Start with a leucine. It sits on a helix of the target, its greasy side chain exposed among polar and charged neighbours, and a binder that settles here has to decide what to lay over it. The target is a toxin from Bacteroidota, possibly one domain of a longer protein.

Target sequence: MWKQKFMTSVEEVELFLNALKQKLQFHPIGIVFRPRNKNLDTLALLDIVPGHRNDVIKKLTSLNYMGGPKNNLEDPKQPDYYEFGVMIKGYEIYIKISIGLFNKPIDCMSFHIAEYEINYPLKDKRNER

The starting binder is a minibinder of 84 residues.

Starting design: SPKIDQFRGNKERFYKFKKQLERLLERKAKGLPYDAESAGQIIDILYFLMGEMKEAEEKGDADEKVSDIVDEEEIKSLVDQYNQ

The leucine is Leu40. In the starting design two binder helices reach it: Arg13 and Phe17 from helix 1, Ile45 from helix 2. Further along helix 2, Glu37, Ser38, Gln41 and Ile42 meet a turn of the target running from Pro50 to Asn54, while Phe48 rests on the target's Pro35. Structures and outcomes here all come from computation; nobody has measured this binding. Each trial is judged against the running best, which changes only when a trial beats it.

Trial 1. How would you characterise the impact of tryptophan in place of Phe48, on helix 2, on the bound state?

Result: The bound state is predicted to be strongly destabilised, and the starting design stays the running best. Phe48 packs on the target's Pro35. With tryptophan, the model settles on no trustworthy placement, so there are no new contacts to read and the cause stays open.

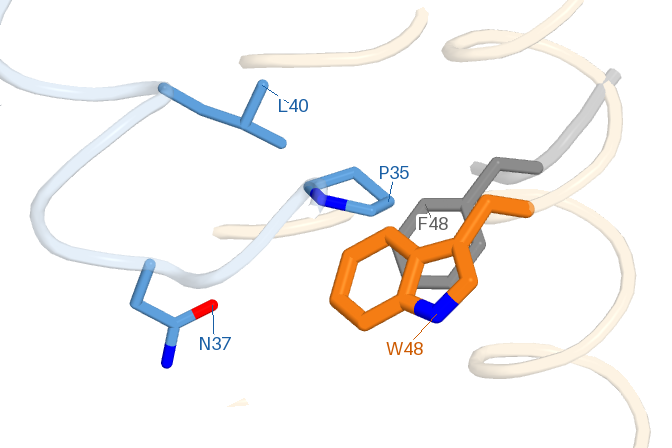
Tryptophan in place of Phe48, near target residues Pro35, Asn37 and Leu40; the old side chain is gray, the new one orange and the target blue. The close-ups each come from a single predicted structure, whose polar contacts are dashed; some don't hold up in repeat predictions, and the text doesn't count them.

Trial 2. Could you give me your best estimate of whether methionine in place of Ile42, together with leucine in place of Phe48, strengthens, weakens or preserves binding to the target?

Result: Weakens, by this predicted estimate, and the running best is unchanged. Ile42 packs on the target's Pro50 and Phe48 on its Pro35. Both replacements are still hydrophobic, yet the predicted complex is not reliable enough to show where they go. Since the edits came together, neither can be blamed alone.

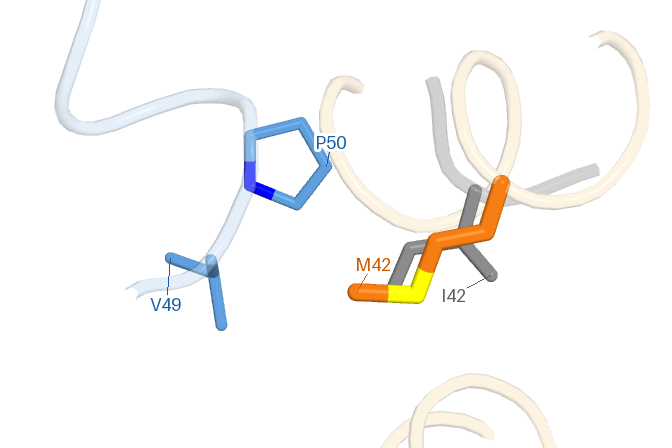
Methionine in place of Ile42, near target residues Val49 and Pro50.

Trial 3. Is leucine in place of Phe17, on helix 1, expected to increase the affinity of the binder for the target?

Result: No; a large decrease is expected, and the edit is dropped. Phe17 packs on the target's Leu40 and Leu43. Leucine is also hydrophobic, but smaller and without an aromatic ring, so it probably covers those two leucines less well. That is an inference, because the variant's own pose is uncertain.

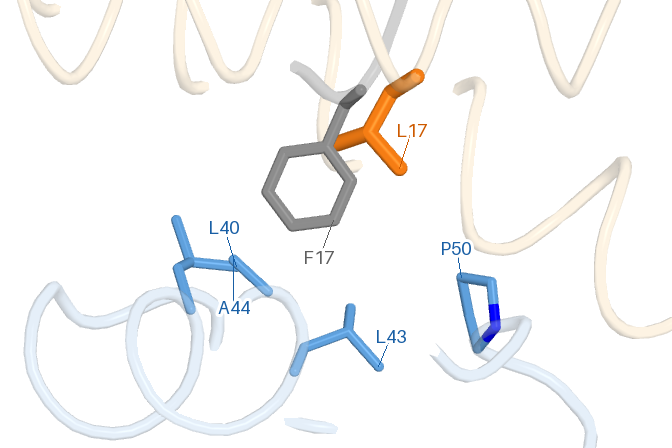
Leucine in place of Phe17, near target residues Leu40, Leu43, Ala44 and Pro50.

Trial 4. I only have budget for variants that improve binding. Does isoleucine in place of Ser38, on helix 2, qualify?

Result: It doesn't; predicted binding goes down, and by a lot. The running best keeps its serine, whose side chain hydrogen-bonds to the backbone of the target's Gly51. Isoleucine's side chain cannot form such a bond, which likely contributes to the loss, though no dependable pose shows what replaces it.

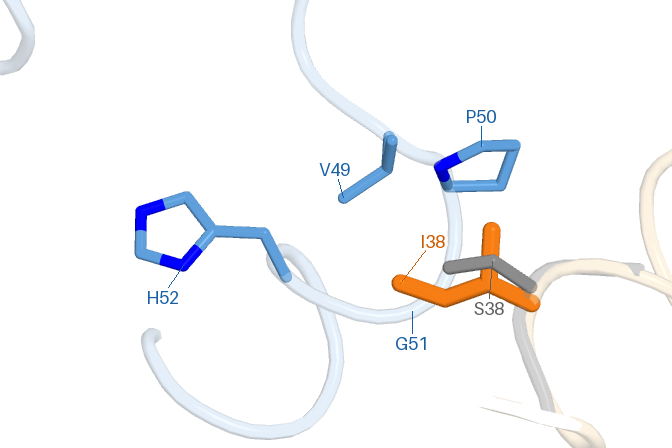
Isoleucine in place of Ser38, laid onto the earlier design's pose, near target residues Val49, Pro50, Gly51 and His52.

Trial 5. How would you characterise the impact of glutamine in place of Glu37, near the start of helix 2, on the bound state?

Result: The bound state is predicted to be stabilised, and this edit is carried forward as the new running best. Glu37 hydrogen-bonds to the target's Asn54 and packs on it; Gln37 keeps the packing but loses the hydrogen bond. The gain therefore isn't explained by contact gained. One possible reason is the removal of a negative charge in a neighbourhood that includes the target's acidic Asp55.

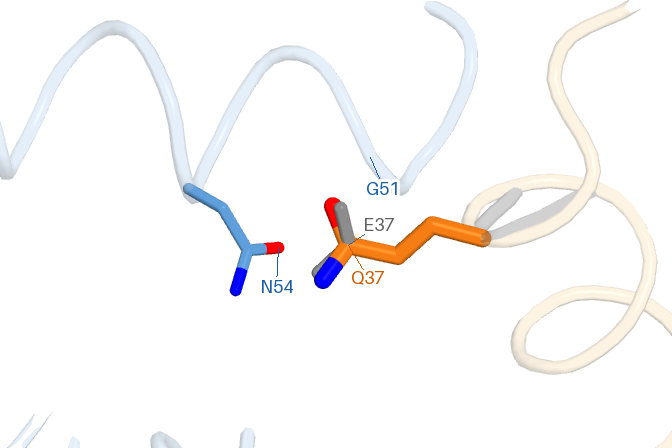
Glutamine in place of Glu37, near target residues Gly51 and Asn54.

Trial 6. Could you give me your best estimate of whether alanine in place of Ser38 strengthens, weakens or preserves binding to the target?

Result: Weakens, by this predicted estimate, and heavily; Ser38 stays. Alanine is close to serine in size but has no hydroxyl, so it cannot make the side-chain hydrogen bond to Gly51's backbone on the target. The likely lesson is that the polar group matters here, although the variant's placement is itself unclear.

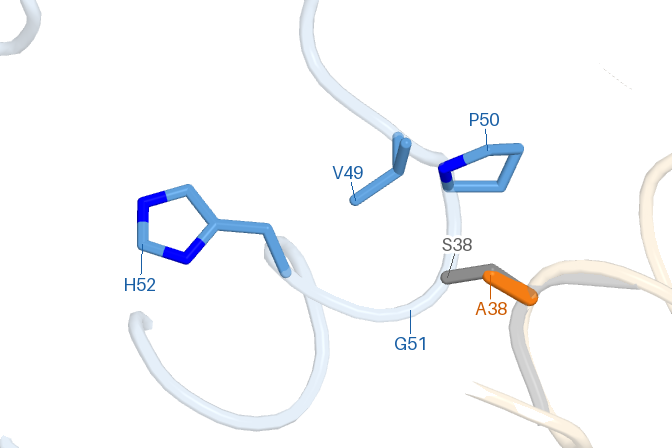
Alanine in place of Ser38, laid onto the earlier design's pose, near target residues Val49, Pro50, Gly51 and His52.

Trial 7. Is tyrosine in place of Ser38, combined with valine in place of Phe48, expected to increase the affinity of the binder for the target?

Result: No; a large decrease is expected, so the running best keeps both original residues. Tyrosine does carry a hydroxyl, but on a much bulkier side chain than serine's, and valine offers less surface than phenylalanine to the target's Pro35. Either change could hurt. The trial cannot separate them, and the model gives no firm pose to help.

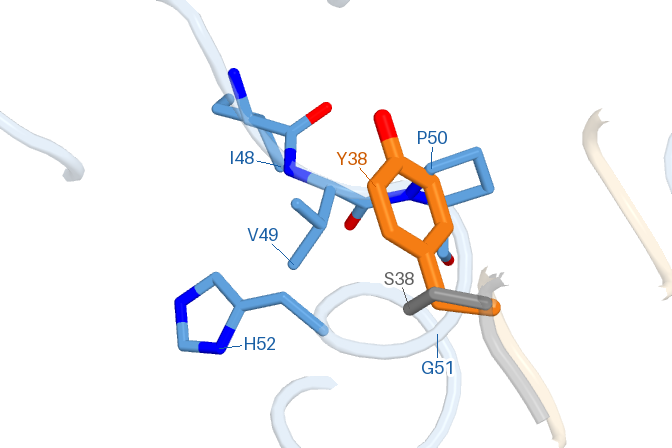
Tyrosine in place of Ser38, laid onto the earlier design's pose, near target residues Ile48, Val49, Pro50, Gly51 and His52.

Trial 8. I only have budget for variants that improve binding. Does aspartate in place of Ile42, on helix 2, qualify?

Result: It doesn't; predicted binding goes down sharply, and the edit is not kept. Ile42 packs on the target's Pro50. Aspartate is shorter and negatively charged, probably a poor match for that nonpolar contact, though where it would sit is not resolved with confidence.

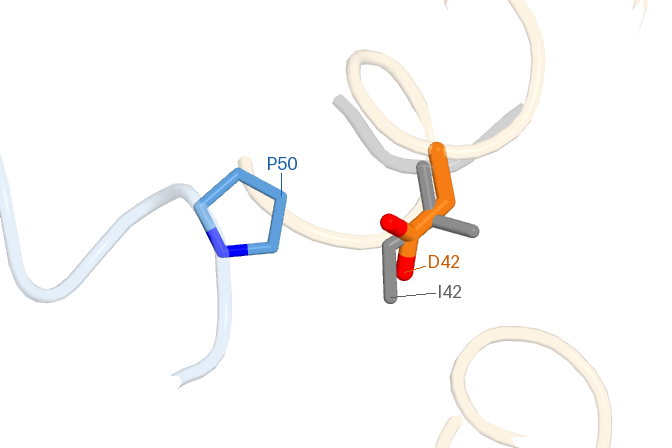
Aspartate in place of Ile42, near the target's Pro50.

Trial 9. How would you characterise the impact of valine in place of Ile45, on helix 2, on the bound state?

Result: The bound state is predicted to be strongly destabilised, and Ile45 remains in the running best. It packs on the target's Leu40. Valine is just one carbon smaller, so a likely reading is that this spot needs the fuller side chain. With no reliable variant pose, that stays tentative.

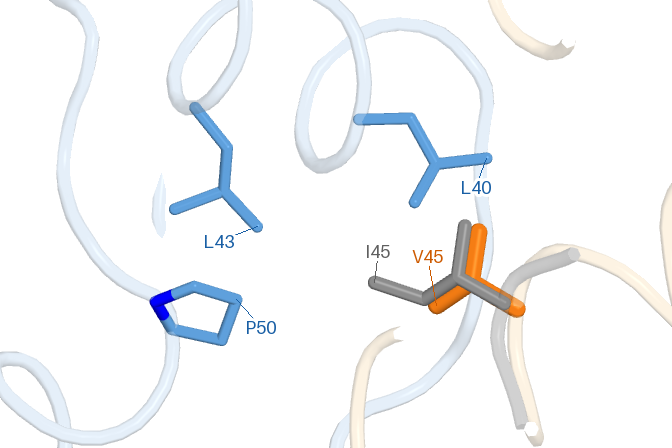
Valine in place of Ile45, near target residues Leu40, Leu43 and Pro50.

Trial 10. Could you give me your best estimate of whether leucine in place of Arg13, on helix 1, together with arginine in place of Gln37, on helix 2, strengthens, weakens or preserves binding to the target?

Result: Strengthens, by this predicted estimate, and both edits join the running best. Arg13 gives up a hydrogen bond to the target's Asn37 and a salt bridge with its Asp41; Leu13 keeps packing on Leu40. Arg37 gains a salt bridge with the target's Asp55, a hydrogen bond to the backbone of Gly51, and packing on Gly51 and Asn54. Nearby, binder Asn10 picks up a hydrogen bond to the target's Asn37 as Gln6 loses its own. The new charge pairing may help, but the pair shares the credit.

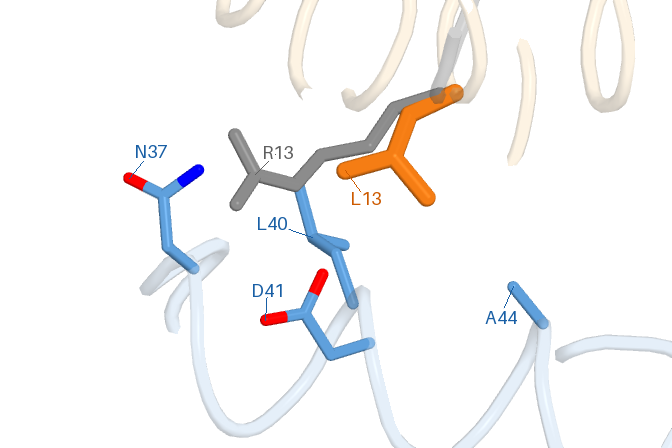
Leucine in place of Arg13, near target residues Asn37, Leu40, Asp41 and Ala44.

Trial 11. Is valine in place of Asp35, in the loop before helix 2, with threonine in place of Arg37, expected to increase the affinity of the binder for the target?

Result: No; a large decrease is expected, and neither edit is kept. Asp35 makes only slight contact with the target's Val49, and Val35 makes none that lasts. Thr37 loses the salt bridge with Asp55 and the hydrogen bond to Gly51's backbone, leaving a faint touch on Gly51 and Asn54. Losing the charged partner is the likelier cause, but the edits were not tested apart.

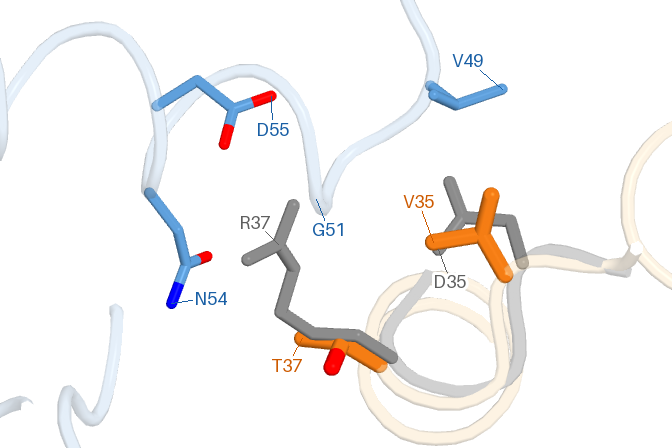
Threonine in place of Arg37 and valine in place of Asp35, near target residues Val49, Gly51, Asn54 and Asp55.

Trial 12. I only have budget for variants that improve binding. Does phenylalanine in place of Gln20, on helix 1, qualify?

Result: It doesn't; predicted binding goes down, and Gln20 stays. In the running best it only grazes the target's Asp47 to Pro50. Phe20 packs on Val49, yet binder Gln41 loses its hydrogen bond to the backbone of Gly51. Perhaps the bulky ring gains one contact at the expense of another.

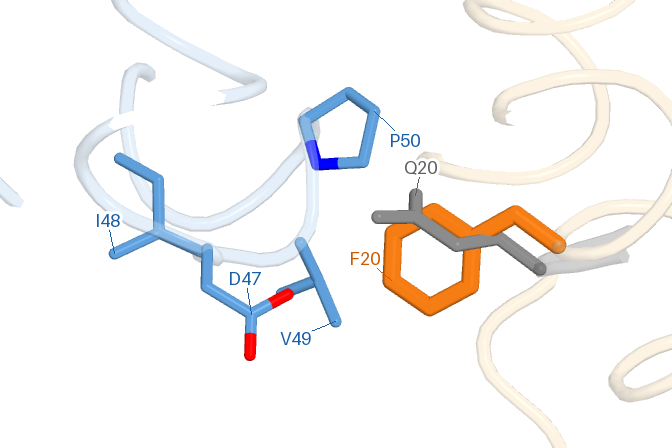
Phenylalanine in place of Gln20, near target residues Asp47, Ile48, Val49 and Pro50.

Trial 13. How would you characterise the impact of glutamate in place of Ile42 on the bound state?

Result: The bound state is predicted to be strongly destabilised, and the running best keeps Ile42. Glu42 still packs on the target's Pro50, while binder Arg37 stops packing on Gly51. Contact alone is evidently not enough: a charged group is probably ill-suited to a place where isoleucine meets proline.

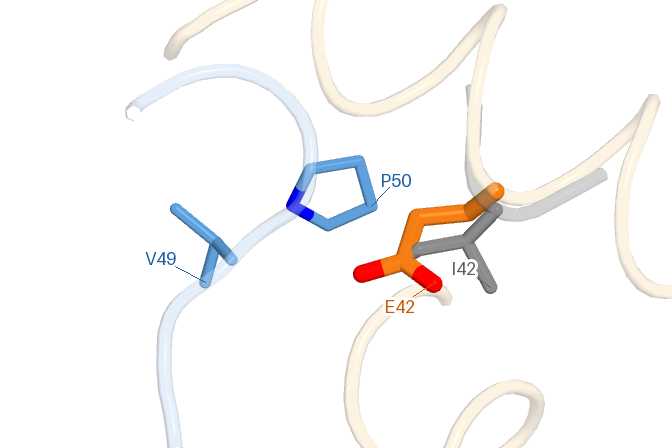
Glutamate in place of Ile42, near target residues Val49 and Pro50.

Trial 14. Could you give me your best estimate of whether glutamine in place of Leu13, on helix 1, strengthens, weakens or preserves binding to the target?

Result: Weakens, by this predicted estimate, and greatly; Leu13 is retained. The trade is clear: Gln13 gains a hydrogen bond to the target's Asp41 and loses the packing on Leu40. The inference is that, in this design, covering the leucine is worth more than the added polar contact.

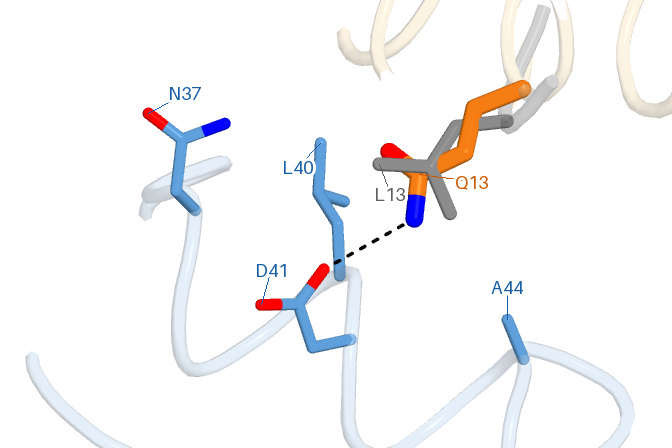
Glutamine in place of Leu13, near target residues Asn37, Leu40, Asp41 and Ala44.

Trial 15. Is tryptophan in place of Phe48, now tried in the current running best, expected to increase the affinity of the binder for the target?

Result: Yes, an increase is expected, and the edit is carried forward. Phe48 packs on the target's Pro35 and Leu40. Trp48 keeps both, adds packing on Arg36 and hydrogen-bonds to the backbone of Pro35; binder Gln6 also regains its bond to Asn37. A larger aromatic that can also hydrogen-bond plausibly suits this edge. The same edit failed in the starting design, so its value seems to depend on the residues around it.

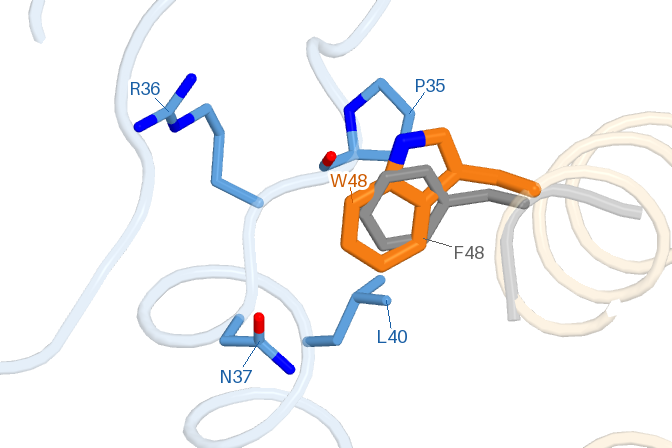
Tryptophan in place of Phe48, near target residues Pro35, Arg36, Asn37 and Leu40.

Trial 16. I only have budget for variants that improve binding. Does asparagine in place of Ser1, at the binder's loose start, with glutamate in place of Arg37, qualify?

Result: It doesn't; predicted binding goes down by a wide margin, and both edits are discarded. Residue 1 has no steady contact with the target either way. Glu37 hydrogen-bonds to and packs on Asn54, but the salt bridge with Asp55 and the bond to Gly51's backbone are gone. Placing a negative charge near Asp55 is the probable problem, though the edits came as a pair.

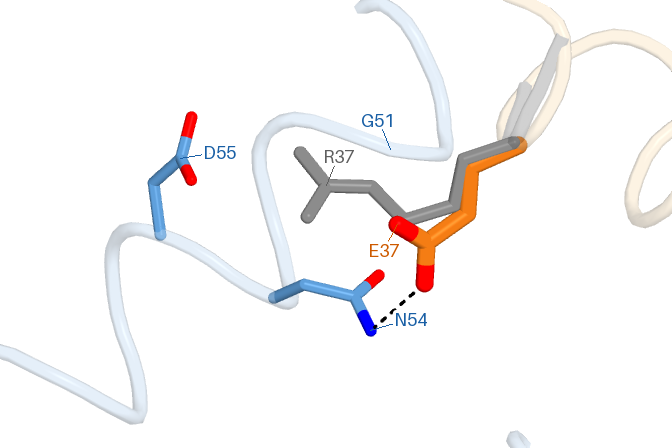
Glutamate in place of Arg37, near target residues Gly51, Asn54 and Asp55.

Trial 17. How would you characterise the impact of isoleucine in place of Leu13, on helix 1, and valine in place of Leu49, on helix 2, on the bound state?

Result: The bound state is predicted to be destabilised, and the running best keeps both leucines. Ile13 still packs on the target's Leu40, but Val49 loses the packing that Leu49 had there. Binder Lys16 gains a salt bridge with the target's Asp47, which doesn't rescue the design. The smaller valine may be the weak point, but this trial cannot prove it.

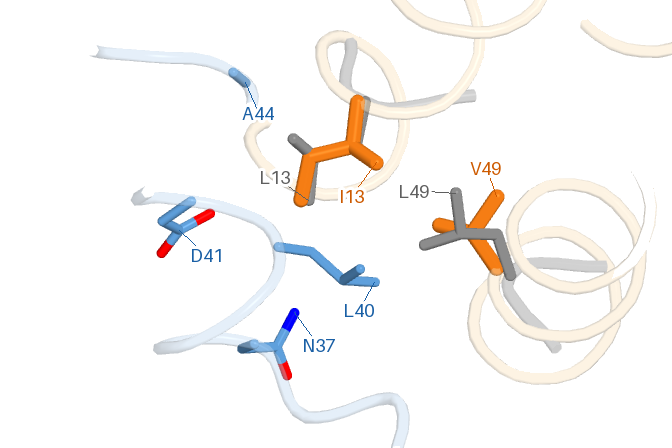
Isoleucine in place of Leu13 and valine in place of Leu49, near target residues Asn37, Leu40, Asp41 and Ala44.

Trial 18. Could you give me your best estimate of whether glutamine in place of Trp48 strengthens, weakens or preserves binding to the target?

Result: Weakens, by this predicted estimate, and severely; Trp48 stays. Gln48 still packs on the target's Pro35 but loses Arg36, Leu40 and the hydrogen bond to Pro35's backbone. Binder Leu49 also leaves Leu40, and Gln6 loses its bond to Asn37. Phe17 and Ser38 gain some packing, without making up the difference. Losing the broad aromatic surface is the likely reason.

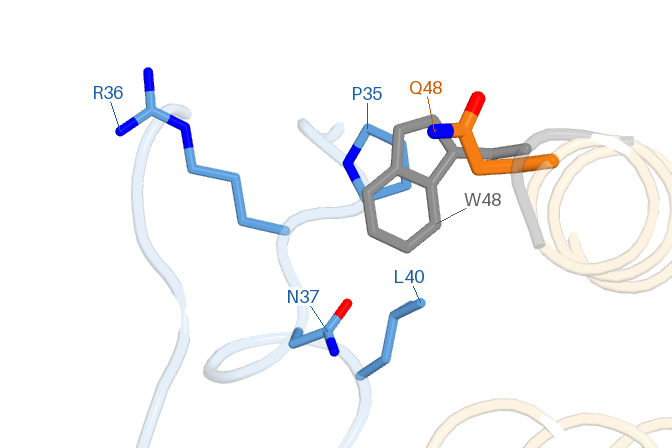
Glutamine in place of Trp48, near target residues Pro35, Arg36, Asn37 and Leu40.

Trial 19. Is histidine in place of Lys16, on helix 1, expected to increase the affinity of the binder for the target?

Result: Yes, an increase is expected, and histidine enters the running best. Lys16 packs on the target's Ala44 and hydrogen-bonds to its backbone; His16 keeps only the packing. The gains lie nearby: binder Phe17 packs on Leu40 again, and Gln20 hydrogen-bonds to the backbone of Ile48 and packs on Val49. Why histidine brings these about is not evident from the contacts.

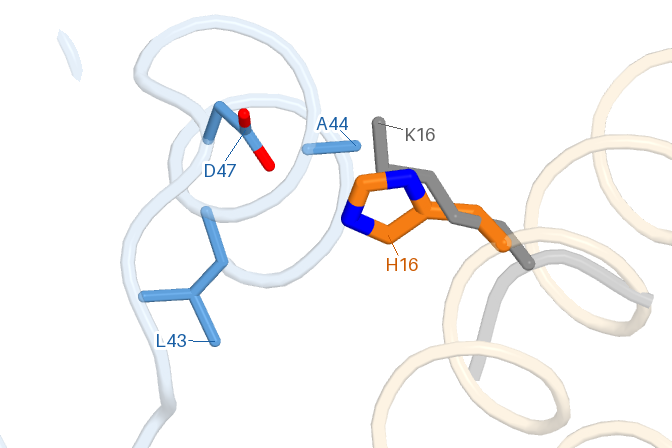
Histidine in place of Lys16, near target residues Leu43, Ala44 and Asp47.

This last running best is the overall best, predicted to bind far better than the starting design. It carries Leu13, His16, Arg37 and Trp48.

Final design: SPKIDQFRGNKELFYHFKKQLERLLERKAKGLPYDARSAGQIIDILYWLMGEMKEAEEKGDADEKVSDIVDEEEIKSLVDQYNQ

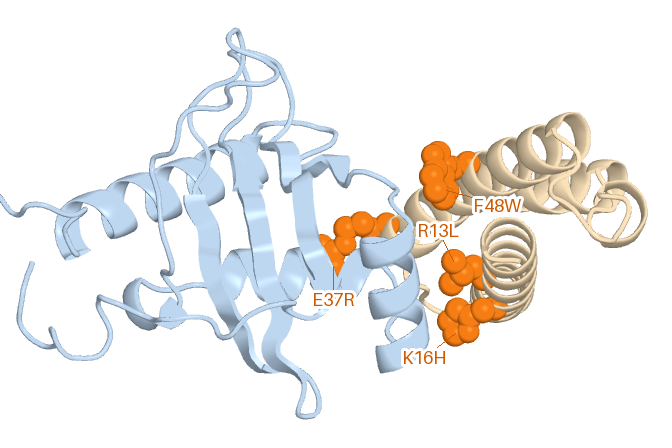
The whole final complex, with the target pale blue, the binder pale orange and the side chains that differ from the start shown as orange spheres.

So what does this target want from a binder? The predictions favor a hydrophobic cover over Leu40: Phe17 and Ile45, whose smaller replacements both fare much worse, and Leu13, which outdoes glutamine. Leu49 probably belongs with them, though its only trial was a paired one. At position 48 they favor tryptophan, reaching Pro35, Arg36 and Leu40, but only once the surrounding design has changed.

At the target's turn, the needs become more specific. Position 42 calls for a hydrophobic side chain against Pro50, and both acids there are strongly disfavored. Position 38 favors serine, small and able to hydrogen-bond to Gly51's backbone; alanine and isoleucine each fail alone, and tyrosine fails in company. Position 37 seems to want a positive charge facing Asp55, though arginine was never tested by itself. Gln41, untouched throughout, holds several polar contacts around the same turn.

What should you avoid? Negative charge at positions 37 and 42, trimmed side chains over Leu40, and the assumption that one more contact means a better binder. Phe20, Glu42 and Gln13 all touch the target, and all are predicted to do worse than the residues they replace.